# Edits at the interface between a nanobody and an ArsR family regulator

A helix-borne tryptophan is the most distinctive residue of the site examined here, on an ArsR family transcriptional regulator from Burkholderiaceae. The same helix presents an alanine, an aspartate and an arginine, and neighbouring helices supply a patch of leucines. The binder is a 118-residue nanobody (VHH). All complexes are computer models, and every binding outcome is predicted from them rather than measured.

Target sequence: MSFADRVLTALRADSQAMMTDLQLAKALGNADASKLSHHLLLLQDSGLVAKTATSGWRLTWAGHDRAEARSVA

Starting binder sequence: EVQLVESGGGVVQPGGSLRLSCAASGFTISSYNMYWYRQAAGIERELIATIRRNGRTRYVDSVKGRFTISRDNSENTMYLQMNSLRAEDTGLYYCARLHESDPLAAYWGQGTLVTVSS

The predicted pose of the binder on its target:
């Protein structure tokens, strides 16, 4: 599973379906902050995540679809 | 080769209508969830509507009741009917499909520009 897919999976598993950068880093085994930030921007550019009004990240519907396909395939 | 080509954008007055098209080639459009995004200048792309493989549709609140997504499987084309257009709907409109193996490599069209001005 790619790091990008691990980010999507972590967001899908959260009960609120949104997480801050810090929460995501912790969920990913204390992932490097620079690497995580870079992947979040790439995922945003790909349309799979979006910033929340409160400075967190959430899945878009496309992000949910991607994460779901990985879990049930 | 998977390709998506948007068309139908233009300049329209507030309250007007436009119909956007997304012509797909290299895959069967009804076999995938399909998405419409839009991007205003200086802002990240926003997902606004989806049509799922089973035909169910969803819309963000800002376009619900004004925009209708549909598809014509015989022409392998998705549509976005935009009614009651507002200045804030101005932007570049993209259709998209997810990549099967790489989440960072979604398939996009080139975009079609919609300008709503009086």
């Amino acid at each position: 599973m790619s790091f990008a897919d691990r980010v999507l999976t972590a967001l899908r598993a959260d009960s609120q379906a949104m997480m801050t950068d810090l929460q995501l880093a912790k969920a990913l085994g204390n992932a490097d902050a620079s690497k995580l930030s870079h992947h979040l921007l790439l995922l945003q550019d790909s349309g799979l995540v979006a910033k929340t009004a409160t400075s967190g990240w959430r899945l878009t519907w496309a992000g949910h679809d991607r994460a779901e396909a990985r879990s049930v395939a | 080769e998977v390709q998506l080509v948007e068309s139908g954008g233009g300049v329209v007055q507030p309250g007007g209508s436009l119909r956007l098209s997304c012509a797909a080639s290299g895959f069967t459009i009804s076999s995938y969830n399909m998405y419409w995004y839009r991007q205003a200048a200086g802002i990240e792309r926003e997902l606004i509507a989806t049509i799922r493989r089973n035909g169910r549709t969803r819309y963000v609140d800002s376009v619900k009741g004004r925009f209708t997504i549909s598809r014509d499987n015989s022409e392998n084309t998705m549509y976005l009917q935009m009614n009651s257009l507002r200045a804030e709907d101005t932007g570049l409109y993209y259709c998209a499909r997810l990549h099967e193996s790489d989440p960072l490599a979604a398939y996009w069209g080139q975009g079609t520009l919609v300008t709503v001005s009086s």

Numbering is sequential along each chain and follows no antibody scheme. Target residues are always labelled as such, and all others belong to the binder. Each design is made from, and compared with, the best one so far, called the baseline.

In the starting model, L47, T50, R58 and V60 surround target W61. N33 and Y35 hydrogen bond to target D65, and R52 forms a salt bridge with it. In CDR3, L98 lies against target A62 and R66, P103 against target D5 and R66, and L104 against target A4, L42 and L43, while the backbone of residues 99 to 101 hydrogen bonds to target R66. Framework residues Y37, E44, R45 and W108 meet the stretch from target Q44 to G47.

## The loops facing target W61, D65 and R66

The binder with N54D, L98R and A106F is predicted to bind far less avidly than the baseline. Before the edits, N54 in CDR2 has no lasting contact, while in CDR3 A106 grazes target S46 and L98 rests on target A62 and R66. The variant cannot be placed reliably on the target, so its contacts are unknown. An arginine at 98 would bring positive charge close to target R66, a plausible liability that this design does not separate from the other edits.

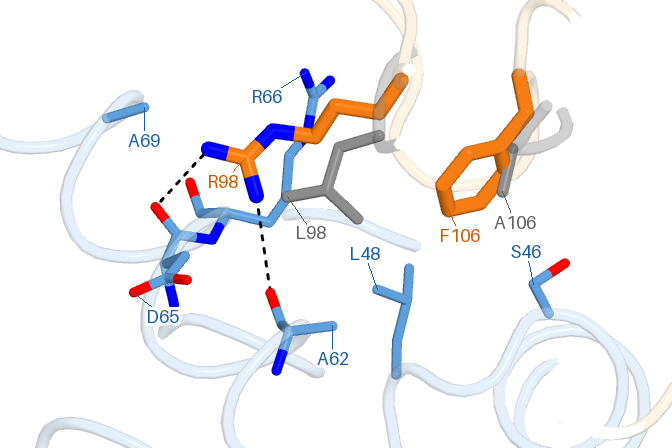
L98R and A106F near target S46, A62, D65 and R66, with old side chains in gray, new ones in orange and target residues in blue. Each close-up shows one of several predicted models, with close polar atoms joined by dashes; some don't hold up in repeat predictions, and the text doesn't count them.

The R52K variant shows essentially unchanged predicted binding, and the baseline stays. In this CDR2 position, lysine forms a salt bridge with target D65 just as arginine does. A positive charge on a long side chain appears to be enough, with no special need for the guanidinium group.

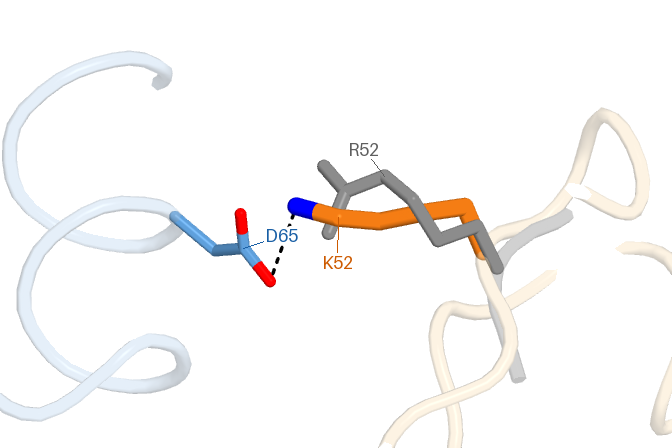
R52K beside target D65.

With R58P, Y59N and P103S in place, the binder is predicted to underperform the baseline by a wide margin. In the baseline, R58 of CDR2 leans on target W61, Y59 only brushes it, and P103 meets target D5 and R66. No trustworthy arrangement emerges for the variant. Proline at 58 could distort the strand beside the tryptophan, and serine at 103 could loosen CDR3, but the loss cannot be assigned to any one edit.

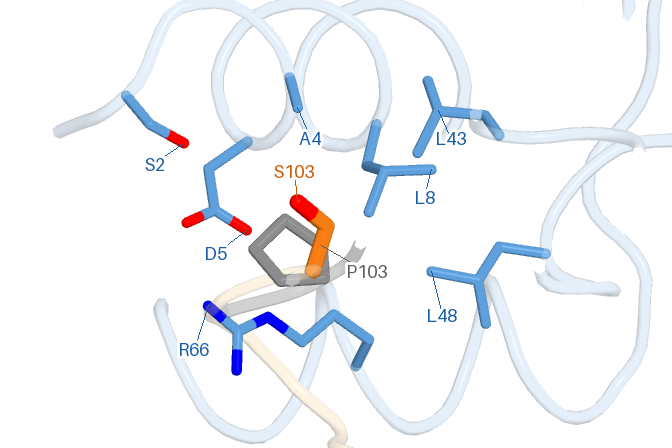
P103S, with the variant laid onto the baseline pose, near target A4, D5 and R66.

If R52S, L98F and L104V go ahead, the baseline is expected to remain by far the better binder. The variant has no dependable bound model, so only the old contacts offer clues. Serine cannot reproduce the salt bridge from R52 to target D65, phenylalanine needs more room than leucine beside target A62 and R66, and valine has less reach toward target A4, L42 and L43. Any of these could contribute.

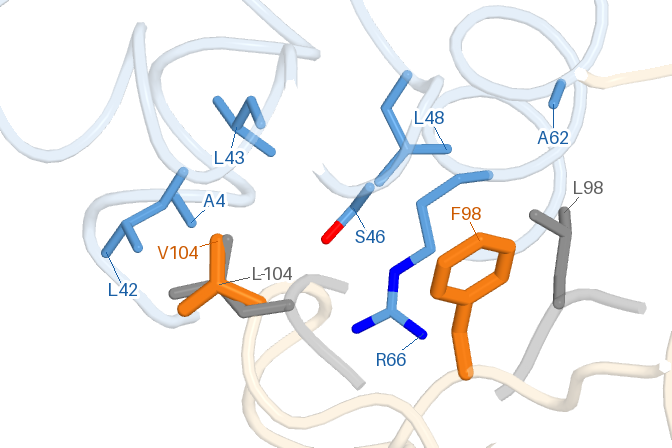
L104V and L98F near target A4, L42, L43, A62 and R66.

The binder with P103E alone should bind far less avidly than the baseline, according to the prediction. Proline fits against target D5 and R66, whereas the glutamate variant finds no convincing position on the target. The edit removes a ring that restrains the CDR3 backbone and adds negative charge near target D5, and either may be costly in this baseline.

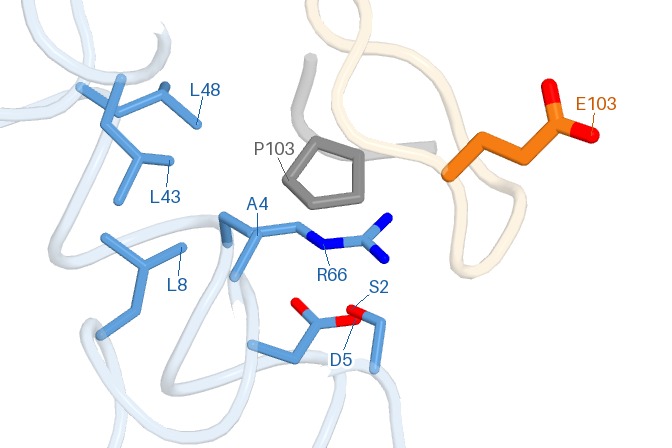
P103E, with the variant laid onto the baseline pose, near target A4, D5, L8 and R66.

The Y35M, T50Y and P103H variant shows much poorer predicted binding. Its placement is too uncertain for new contacts to be read. Methionine lacks the hydroxyl through which Y35 in CDR1 bonds to target D65, and it also replaces a ring that rests on target A62. Tyrosine at 50 may crowd target W61, and histidine at 103 may fit poorly by target D5 and R66. The starting sequence remains the baseline.

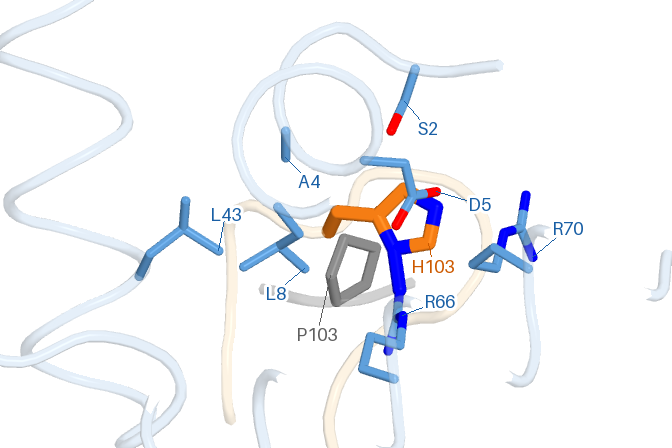
P103H near target D5, L8, R66 and R70.

## CDR2 and the surroundings of target D65

With Y59V in place, the binder is predicted to outperform the baseline, and the edit is carried forward. Tyrosine and valine alike make only glancing contact with target W61, so direct contacts do not explain the gain. Elsewhere, framework residue L47 now reaches target A62. Valine is well suited to β-strands and may subtly adjust how this face of the nanobody sits against the helix.

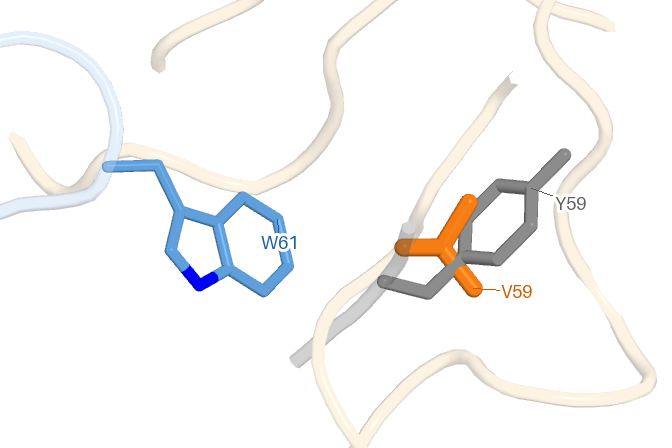
Y59V beside target W61.

If R52K is added to the baseline that now carries V59, predicted binding stays about level, and the edit is not kept. Both side chains again form a salt bridge with target D65. Agreement between the two backgrounds supports the inference that either basic residue serves here.

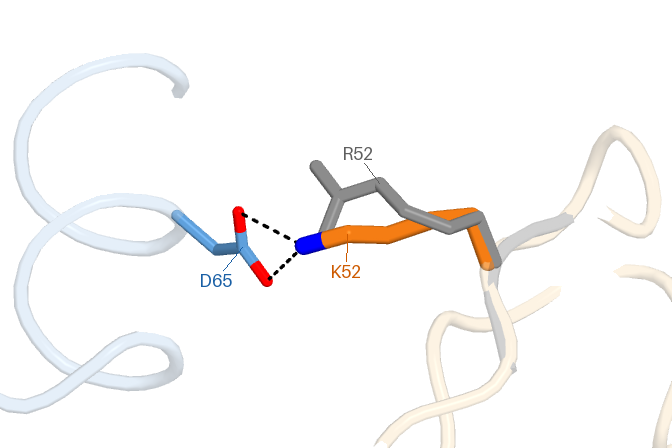
R52K and target D65.

The binder with V59Y, L98S and A106F is expected to bind much less avidly than the baseline. No reliable complex is obtained. V59Y undoes the earlier favourable edit, serine offers little of the nonpolar surface that L98 presents to target A62 and R66, and phenylalanine adds bulk where A106 skims target S46. Here, as before, A106F accompanies an edit at 98, so its own effect is unknown.

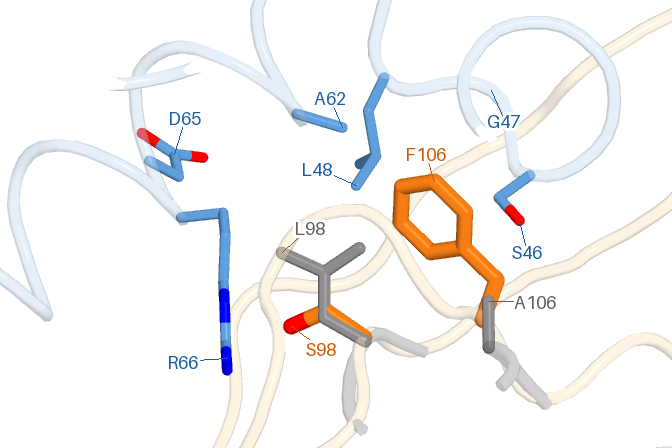
L98S and A106F, with the variant laid onto the baseline pose, near target S46, A62 and R66.

The N33S variant shows far poorer binding in the prediction. N33 in CDR1 donates a hydrogen bond to target D65, and with serine there the binder no longer adopts a well-defined position. Serine can also donate a hydrogen bond, but it is shorter and may not reach the carboxylate. Because this edit stands alone, it is direct evidence that the modelled interface is sensitive to position 33.

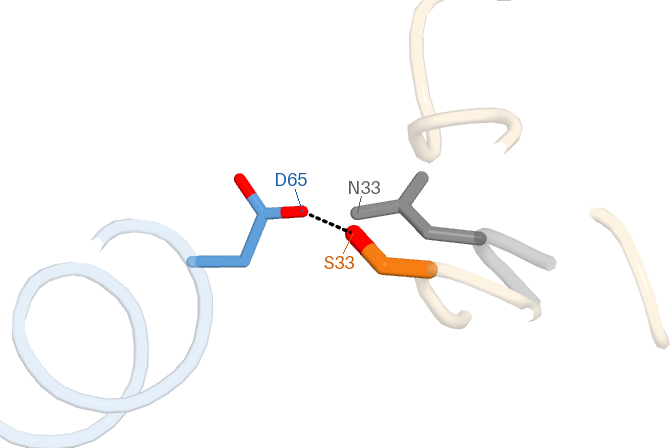
N33S beside target D65.

With N54S, V59Y and L98P in place, the binder is computed to fall far short of the baseline, and its bound geometry is unresolved. Of the replaced residues, only L98 has substantial contact, with target A62 and R66. Proline would shorten that side chain and constrain the backbone at the base of CDR3, although the reversion at 59 and the edit at 54 may share in the loss.

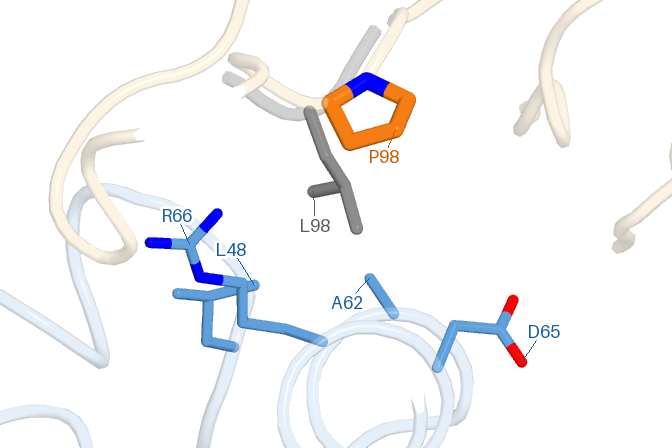
L98P near target L48, A62, D65 and R66.

If V59L, L98A and S101Y go ahead, the baseline is predicted to be much the better binder. The variant yields no credible pose. Alanine would probably leave a gap where L98 meets target A62 and R66, and tyrosine at 101 could shift the backbone that bonds to target R66. Leucine at 59, on the fringe of target W61, cannot be judged separately.

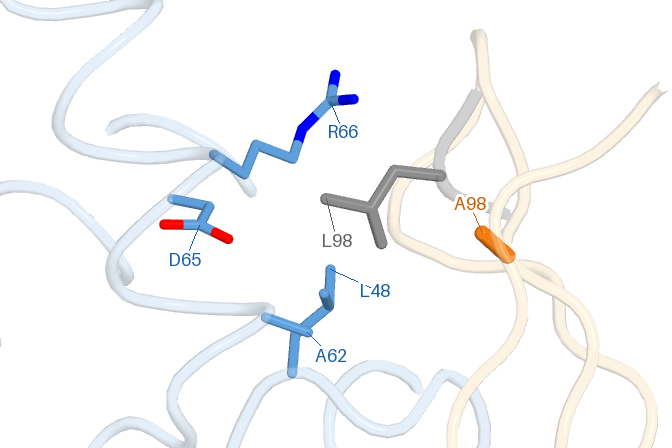
L98A near target L48, A62, D65 and R66.

## CDR3 between target S46 and R66

The binder with A106M should bind more avidly than the baseline in the model, and it becomes the new baseline. Alanine scarcely reaches target S46, whereas methionine settles against it, and L98 gains contact with target D65. A longer, flexible, nonpolar side chain appears to fill space that alanine leaves open beside this target loop.

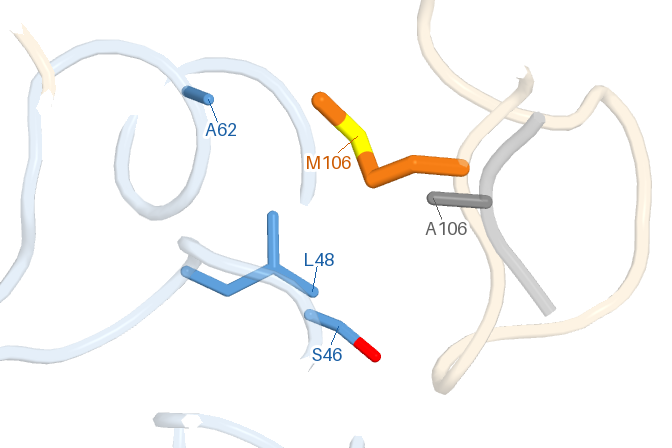
A106M near target S46, L48 and A62.

The N54D, E100Q and A105L variant shows better predicted binding, and all three edits join the baseline. The contacts do not account for this. Position 54 still has no persistent partner, and positions 100 and 105 remain at the margins of target R66 and S46, respectively. Altered charge distribution or CDR3 conformation may be involved, but no single edit can be credited. The result does suggest that N54D was not the main problem when it accompanied L98R and A106F.

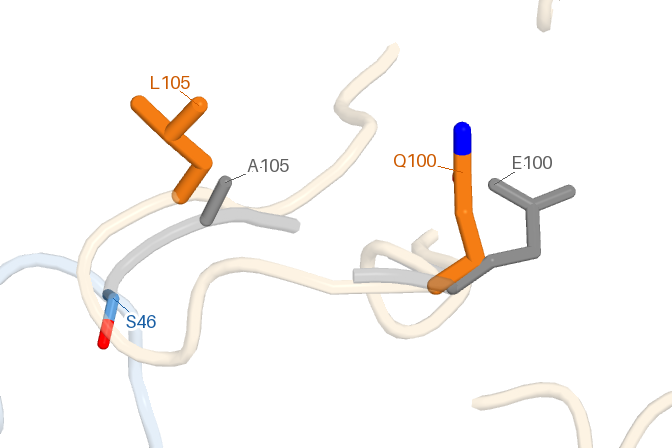
E100Q and A105L with target S46.

With N33Q, Y35T and L104D in place, the binder is predicted to underperform the baseline severely. Its position on the target is indeterminate. The CDR1 edits change the reach of side chains that hydrogen bond to target D65, lengthening one and shortening the other. L104D would put a carboxylate where leucine lies against the nonpolar target A4, L42 and L43. Each is a plausible cause.

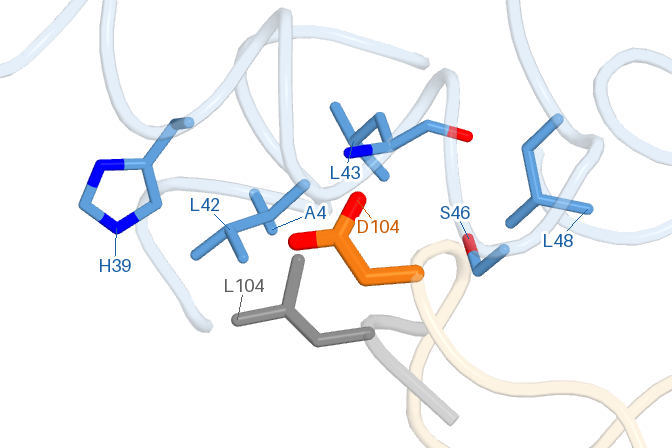
L104D, with the variant laid onto the baseline pose, near target A4, L42 and L43.

If P103E goes ahead on the present baseline, the two are expected to be about matched as binders, and proline is retained. By this stage P103 lies against target A4, D5 and R66 and makes a backbone hydrogen bond to target S46. Glutamate keeps no stable contact. In addition, L98 parts from target A62, L104 parts from target A4 and L42, and D102 approaches the like charge of target D5.

Target R70 may compensate, since it gains a salt bridge with D102 and a hydrogen bond with the backbone of Q100. The same edit causes a large predicted loss in the starting sequence, so the edits accepted since then apparently give CDR3 access to an alternative arrangement.

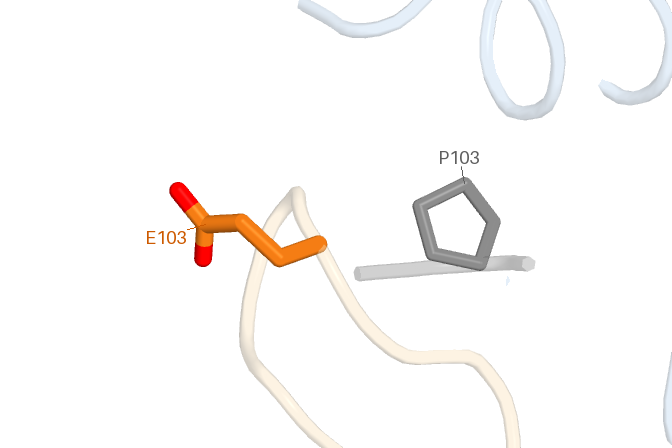
P103E, with the old binder laid onto the new pose.

The binder with M106Q is predicted to bind less avidly than the baseline. Glutamine still rests against target S46, and the backbone of Q100 even gains a hydrogen bond to target R66, so the contacts alone do not explain the decline. Glutamine and methionine are similar in length, which suggests that nonpolar character matters as well as reach. A partly buried amide would give up water without an evident bonding partner.

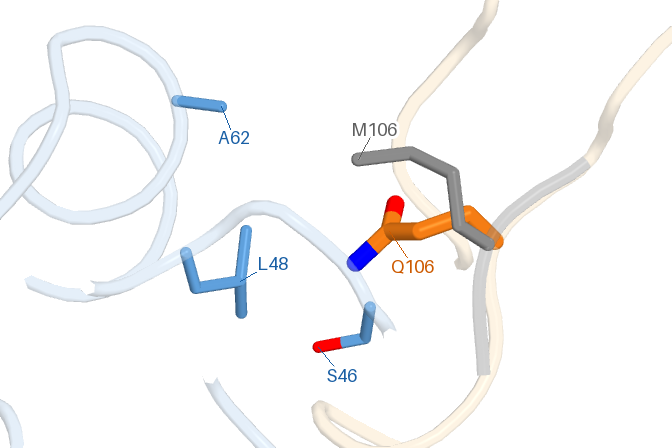
M106Q near target S46, L48 and A62.

The L98H variant shows poorer computed binding and is not kept. Histidine preserves the contacts of leucine with target A62, D65 and R66 and adds a hydrogen bond to the backbone of target A62. That bond may not repay the cost of burying a rigid, polar ring in a space suited to an aliphatic side chain.

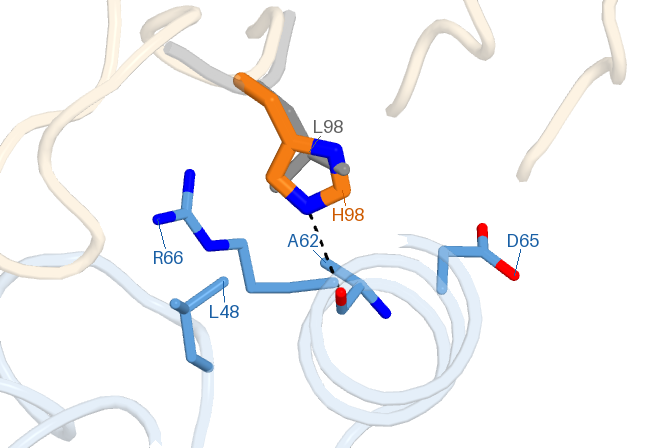
L98H near target L48, A62, D65 and R66.

## The whole interface

The best design carries N54D, Y59V, E100Q, A105L and A106M. It is predicted to bind far better than the starting sequence, and its interface is modelled with confidence. All five edits lie at positions that had little or no target contact when they were edited.

Final binder sequence: EVQLVESGGGVVQPGGSLRLSCAASGFTISSYNMYWYRQAAGIERELIATIRRDGRTRVVDSVKGRFTISRDNSENTMYLQMNSLRAEDTGLYYCARLHQSDPLLMYWGQGTLVTVSS

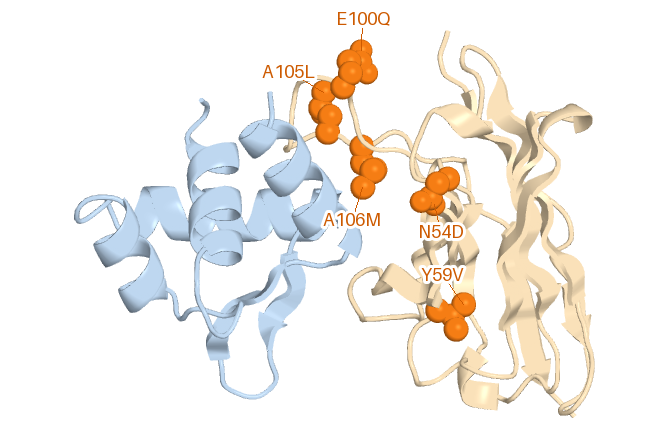
The final complex, with the target in pale blue, the binder in pale orange and side chains that differ from the start as orange spheres.

The predictions favour a binder that meets target D65 with well-placed hydrogen bond donors and a positive charge: asparagine at 33, tyrosine at 35, and arginine or lysine at 52. Around this polar centre, L47, T50, R58 and V60 enclose target W61, L98 covers target A62, D65 and R66, and L104 lies on target A4, L42 and L43. Y37, E44 and W108 hold the stretch from target Q44 to G47. Single edits support the preferences at 33, 52 and 98, whereas the other assignments rest on modelled contacts and, in some cases, combined edits.

At the edges, the predictions favour valine over tyrosine at 59 and a long, flexible, nonpolar side chain at 106, beside target S46. Proline is the safer residue at 103, where tolerance of glutamate depends on the rest of the sequence. They argue against shortening N33, making 106 polar, or replacing L98, as every design without that leucine fares worse. Designs that alter several established contacts at once also lose heavily, so the favoured course is to preserve the core and refine its margins.